# Mutations in a minibinder against a Paenibacillus A/B barrel protein

The target was a stress-response A/B barrel domain-containing protein from Paenibacillus.

Target sequence: MVEHLVLFKLKETTTSDQRAEIVETLYTLASIEGIVEFSAGVNHSEEGKSNGFEVGMRIAFRDREALDAYLPSGQHQTTIGKIREHFADVIVLDYTH

Starting minibinder sequence: SMGMSFEERQEEYERLFKAAARKKARENGYDPNDEEGRAFMRGFYTYFFYMSDDFEDNREFFREYLEEEDQ

In silico complex, binder last:
């Protein structure tokens, strides 16, 4: 199983309503073939280690092939395209277990 | 092309994007079907994820790229 973890830092102009809409839009990715589990949400960590990253997303793919199909997919591109204007930075971490 | 539904344009985008990644991998000496080639293609996909905001412009770019002669 491949875990695809993504952290989003948003522009300072992003409102809380826009942040909620971003999370909702990310959830529309959950229907993509090969996804076993999906979650996304607003960071509520109090440890002081978030470096300004406000939104997290986790996608569990069945295998490496499913991740490879997801990356170039039109649904992925158009979904992210709706919200990408708000991104200030993105961190991605992939691991297999 | 004009007259395609949004879903049809998404499917065409995906097809063109994959084909472009495979062509670029071959141009760089990789076999698109082995692990190193797939790793190269993941980098290609990531580049376009961060470098372009316009899905329609990317479709046109990939279409033109694929019409060039392979070396």
């Amino acid at each position: 199983m491949v875990e695809h973890l993504v952290l989003f830092k948003l522009k300072e102009t992003t409102t809380s309503d826009q942040r909620a809409e971003i999370v909702e839009t990310l959830y529309t990715l959950a229907s993509i073939e090969g996804i076993v589990e999906f979650s996304a949400g607003v960071n509520h960590s109090e440890e002081g280690k978030s470096n300004g990253f406000e939104v997290g997303m986790r996608i569990a793919f069945r295998d490496r092939e499913a991740l490879d199909a997801y990356l170039p997919s039109g649904q992925h591109q158009t979904t992210i395209g709706k919200i990408r204007e708000h991104f200030a930075d993105v961190i991605v971490l992939d691991y297999t277990h | 092309s004009m007259g395609m539904s949004f879903e049809e344009r998404q499917e065409e985008y995906e097809r063109l994007f994959k084909a472009a990644a495979r062509k670029k991998a071959r141009e760089n000496g990789y076999d698109p079907n082995d692990e190193e080639g797939r790793a190269f293609m993941r980098g290609f996909y990531t580049y376009f994820f961060y470098m372009s905001d316009d899905f329609e412009d990317n479709r046109e770019f990939f279409r033109e790229y694929l019409e060039e002669e392979d070396q």

All structures were computed, and each mutation's effect was inferred from the predicted interface rather than measured.

1. The first mutant combined Q10H, K18Y, F55Y and N58H, and was predicted to weaken binding greatly relative to the starting design, which remained the baseline. Binder Gln10 had lain against target Gly74 and hydrogen-bonded to Thr78. Binder Lys18 had met target Pro72, Phe55 had met Thr78, and Asn58 had grazed Gln77. The mutant could not be placed reliably, and no single mutation could be blamed.

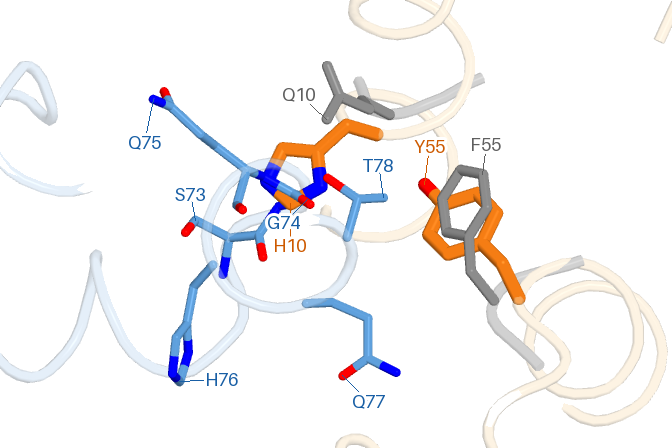
Q10H and F55Y laid onto the earlier design's pose near target Gly74 and Thr78, with old side chains gray, new ones orange and target residues blue. Only one of the repeated predictions is pictured each time, with dashes for its possible hydrogen bonds; the text counts only contacts that most of the models share.

2. With E14Q, F17Y, K18R and R42N, predicted affinity decreased. The binder's first helix had used Glu14, Phe17 and Lys18 to cover the target's Pro72–Ser73 loop. Binder Arg42 had touched target Leu71 and formed a salt bridge with Asp68, which a short, neutral asparagine cannot make. That loss may have contributed, but the mutant's pose was uncertain.

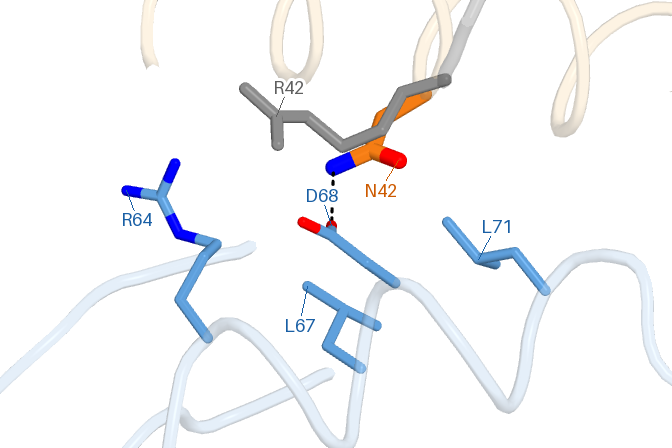
R42N with target Arg64, Asp68 and Leu71.

3. E14S alone was predicted to be deleterious. Binder Glu14 had rested against target Ser73, and no dependable pose emerged with serine. The shorter side chain may have covered the loop less well, although the lost charge could also have mattered.

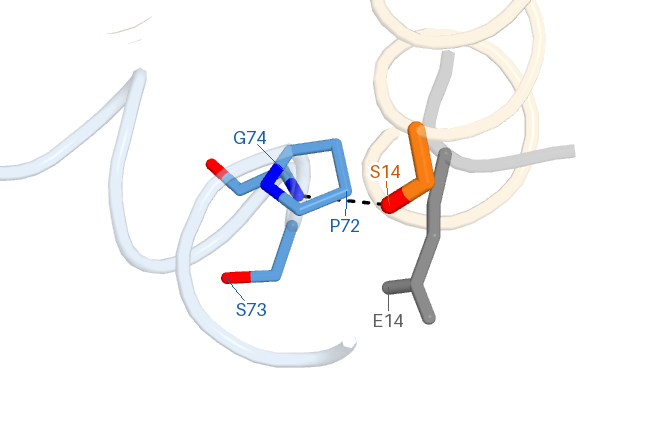
E14S with target Pro72, Ser73 and Gly74.

4. N58E was predicted to be neutral and was not kept. In the binder's third helix, Asn58 had only brushed target Gln77, whereas Glu58 formed a salt bridge with target Arg84. That arginine meanwhile lost its salt bridge to binder Asp53 and its hydrogen bond to the Phe49 backbone, so the new pairing apparently just replaced older ones.

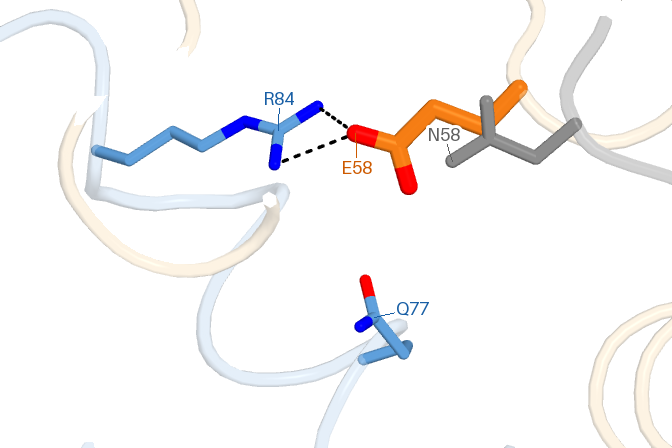
N58E with target Gln77 and Arg84.

5. The mutant carrying Q10E, E14R, F49Y and S52D came out behind in the prediction. It reversed the charge at binder position 14, beside target Ser73, and added a hydroxyl to Phe49, which had contacted target His76 and Ile80. It also put an acid at position 52, whose backbone had bonded to target Arg84. Without a trustworthy pose, the cause stayed unresolved.

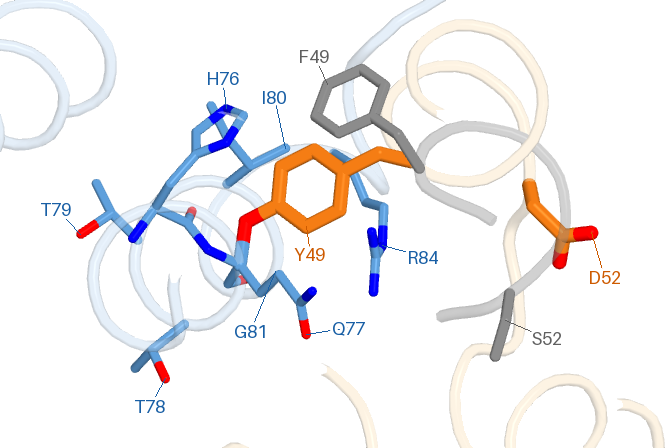
F49Y and S52D with target His76, Ile80 and Arg84.

6. For Q10Y, the predicted effect was negative. Binder Gln10 had fitted against Gly74 and Thr78 on a target helix. Glycine lets a partner approach closely, and a rigid aromatic ring may have been too bulky there, though the model offered no firm placement to confirm it.

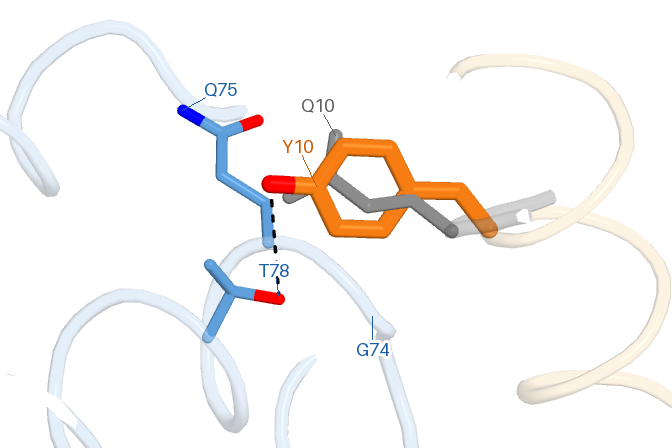
Q10Y with target Gly74, Gln75 and Thr78.

7. Together, F17M, R38E, R42Q and F55L were predicted to weaken binding. The binder gave up the rings that had met target Pro72 and Thr78, the Arg42 salt bridge to target Asp68, and Arg38, which had skimmed the same aspartate. Turning this positive patch negative could have repelled Asp68, but the pose was unreliable and the mutations were not separated.

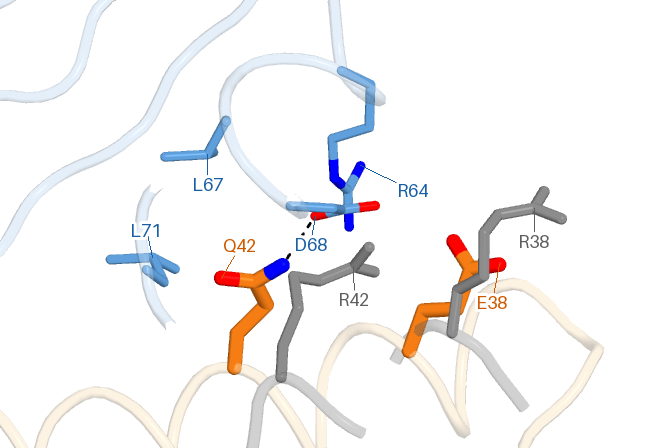
R42Q and R38E with target Arg64, Asp68 and Leu71.

8. Q10E, Y13F, Y50F and E64R together left predicted affinity essentially unchanged, and the baseline stood. Binder Glu10 kept the hydrogen bond to target Thr78. Phe13 still touched target Gln77 but lacked tyrosine's hydrogen bond, and Phe50 still reached target Val90. Binder position 64 made no lasting contact with either side chain. Both tyrosine hydroxyls appeared dispensable in this setting.

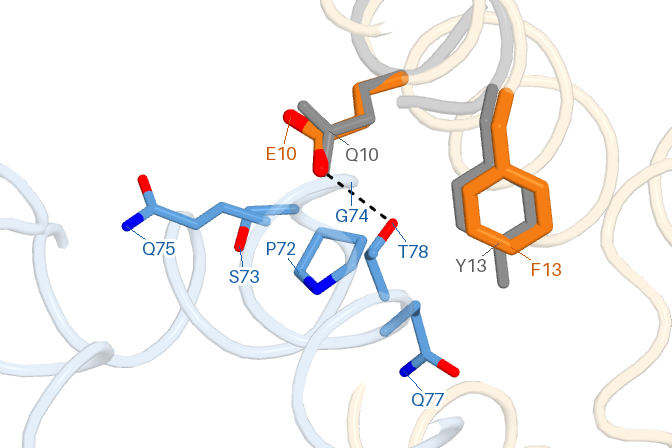
Q10E and Y13F with target Gly74, Gln77 and Thr78.

9. Q10L was predicted to be neutral and was set aside. Binder Leu10 kept the contacts with target Gly74 and Thr78 but could not hydrogen-bond through its side chain, and binder Phe55 lost touch with Thr78. Considered alongside Q10Y, this suggested that fit mattered more than polarity at position 10.

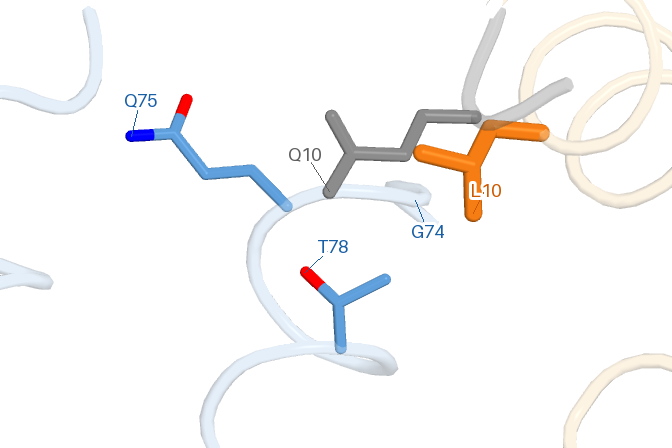
Q10L with target Gly74 and Thr78.

10. F49A made no appreciable difference to the prediction and was not adopted. Removing the ring from the binder's second helix ended its contacts with target His76 and Ile80, while the backbone hydrogen bond to Arg84 survived. Binder Tyr50 gained contacts with target Ile80 and Phe87, perhaps compensating, and binder Asp53 lost its salt bridge.

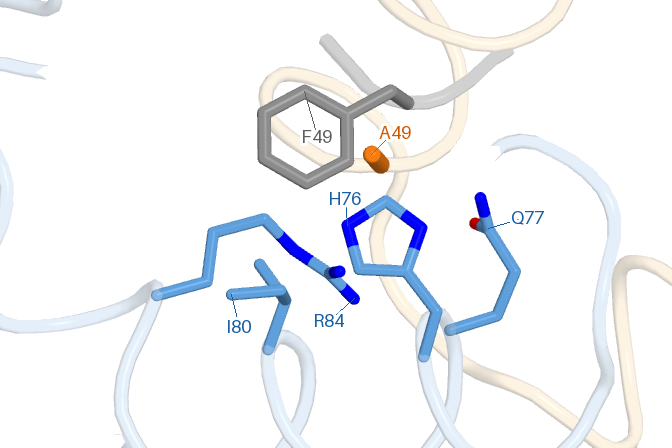
F49A with target His76, Ile80 and Arg84.

11. Predicted affinity fell with Y45I. Binder Tyr45, in the second helix, had lain across target Leu71 and Pro72. The isoleucine mutant had no well-defined pose. Hydrophobicity alone seemed insufficient, plausibly because a short, branched side chain lacks the broad face that an aromatic ring offers to proline.

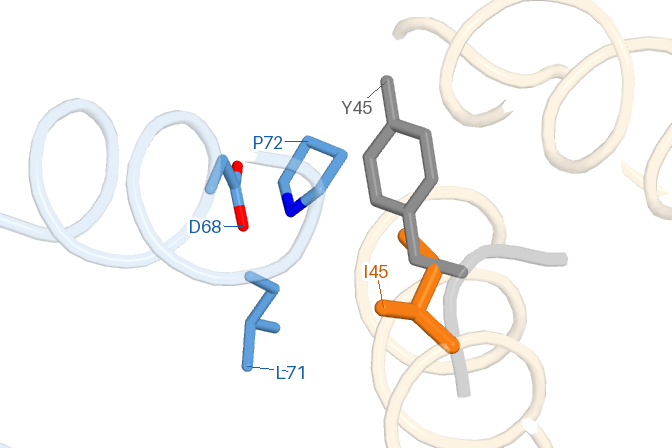
Y45I with target Leu71 and Pro72.

12. Y13A came out level in the prediction, leaving the baseline in place. Binder Tyr13 had contacted and hydrogen-bonded to target Gln77, which alanine scarcely reached. Binder Phe49 picked up a contact with that glutamine, so the tyrosine's contribution was apparently small or replaceable.

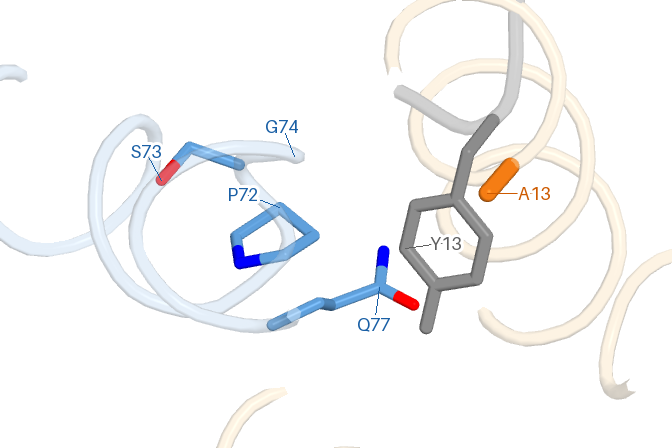
Y13A with target Pro72 and Gln77.

13. The combination of E14M, F17H, Y45F and F49L was predicted to be deleterious. It altered the binder residues facing target Ser73, Pro72, Leu71 and Ile80 at once, and the resulting pose was doubtful. Because position 45 stayed aromatic and position 49 had tolerated alanine, the loss of Glu14 was a reasonable suspect, though an unproven one.

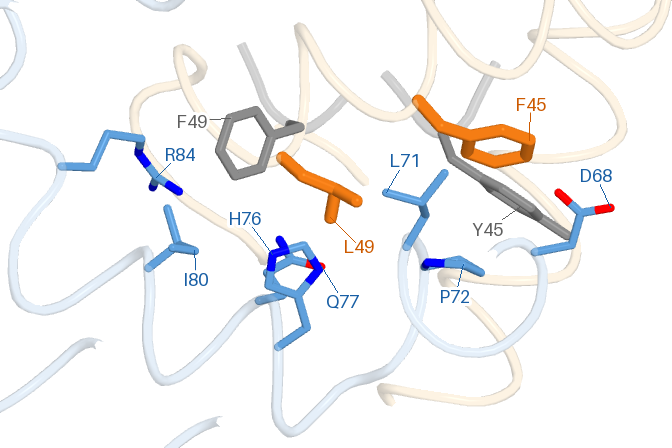
F49L and Y45F with target Leu71, Pro72, His76 and Ile80.

14. With Q10E, F17L, F49A and S52G, predicted affinity increased greatly, and this mutant became the baseline. Binder Glu10 kept its bond to target Thr78 and added a contact with Gln75. Leu17 touched target Gln77 as well as Pro72. The binder backbone now hydrogen-bonded to Gln77 at positions 45 and 49, and to target Arg84 at 48 as well as 49 and 52. Binder Tyr50 reached target Ile80, while the Tyr13 hydrogen bond and Asp53 salt bridge disappeared. Smaller side chains may have let the end of the second helix settle closer to the target. F49A alone had been neutral, however, and no single mutation could be credited.

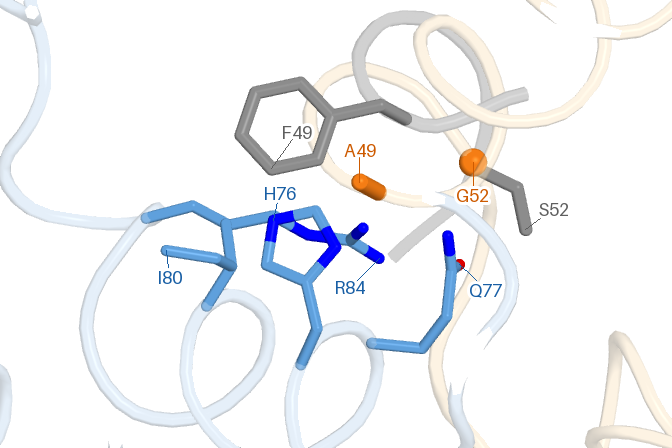
F49A and S52G with target Gln77, Ile80 and Arg84.

15. Y45T had a strongly negative predicted effect against the new baseline. Binder Tyr45 had covered target Leu71 and Pro72 while its backbone bonded to Gln77, and the mutant could not be positioned with confidence. Like isoleucine, threonine branches near the backbone and has no ring, so it probably could not cover the same surface.

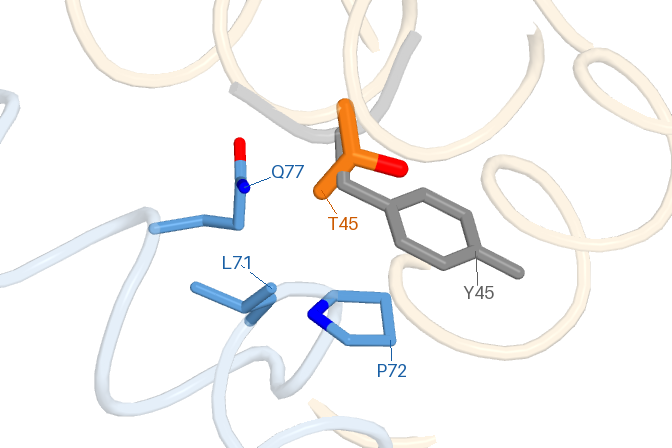
Y45T with target Leu71, Pro72 and Gln77.

16. The mutant bearing Y13F, E14S, N33D and Y50F came out behind in the prediction. Binder Phe13 retained target Gln77, Phe50 retained target Ile80, Phe87 and Val90, and position 33 stayed clear of the interface. Binder Glu14 had touched target Pro72 and Ser73 and bonded to the Gly74 backbone; Ser14 touched Ser73 and bonded to the Pro72 backbone instead. The earlier result for E14S alone made it the likeliest cause, though it was not isolated here.

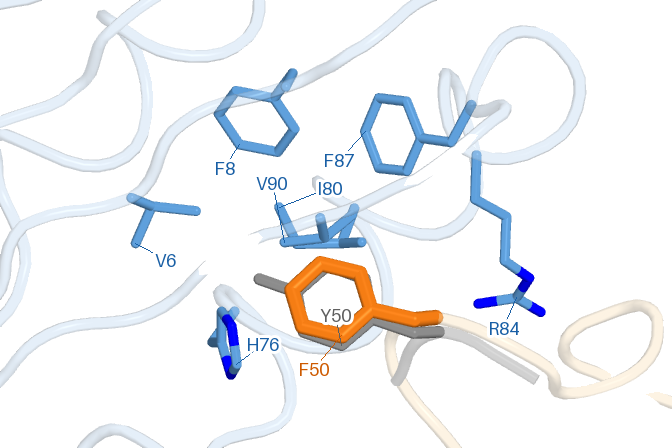
Y50F with target Ile80, Phe87 and Val90.

17. F48E was predicted to strengthen binding and was carried forward. Near the end of the binder's second helix, both Phe48 and Glu48 hydrogen-bonded to target Arg84 through the backbone. No new salt bridge appeared, and the contacts did not explain the gain.

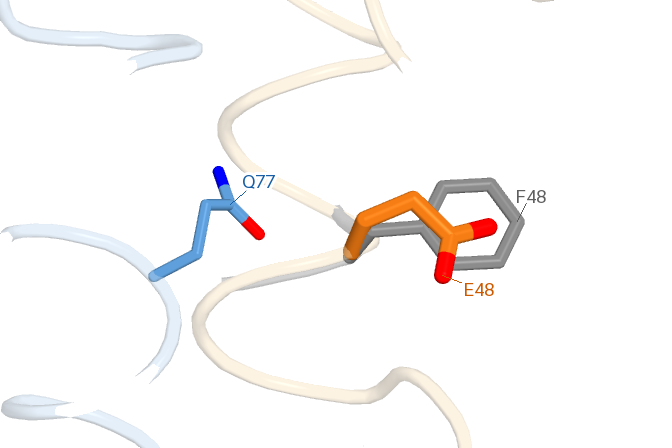
F48E with target Gln77.

This last mutant was the best overall. It carried Q10E, F17L, F48E, F49A and S52G, had a confidently modelled interface, and came out far ahead of the starting design in the prediction.

Final minibinder sequence: SMGMSFEEREEEYERLLKAAARKKARENGYDPNDEEGRAFMRGFYTYEAYMGDDFEDNREFFREYLEEEDQ

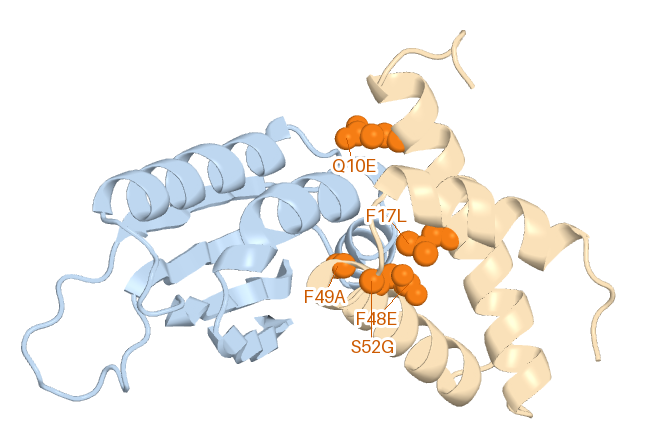
The final complex, with the target pale blue, the binder pale orange and side chains that differ from the start shown as orange spheres.

Against this target, the predictions favored a binder that covered the stretch from Leu71 to Thr78. The clearest preferences were for tyrosine at binder position 45, over target Leu71 and Pro72, and glutamate at 14, beside target Ser73 and Gly74. Binder position 10 accepted glutamine, leucine or, in combination, glutamate against target Gly74 and Thr78. An aromatic residue at 50 suited the hydrophobic patch of target Ile80, Phe87 and Val90. Binder Arg42 paired with target Asp68, although it was never mutated alone.

Target Gln77 and Arg84 were best met by the binder's backbone, in a design with alanine at 49, glycine at 52, leucine at 17 and glutamate at 48. An alternative salt bridge to Arg84 brought no predicted gain. The predictions argued against isoleucine or threonine at binder position 45, serine at 14 and tyrosine at 10.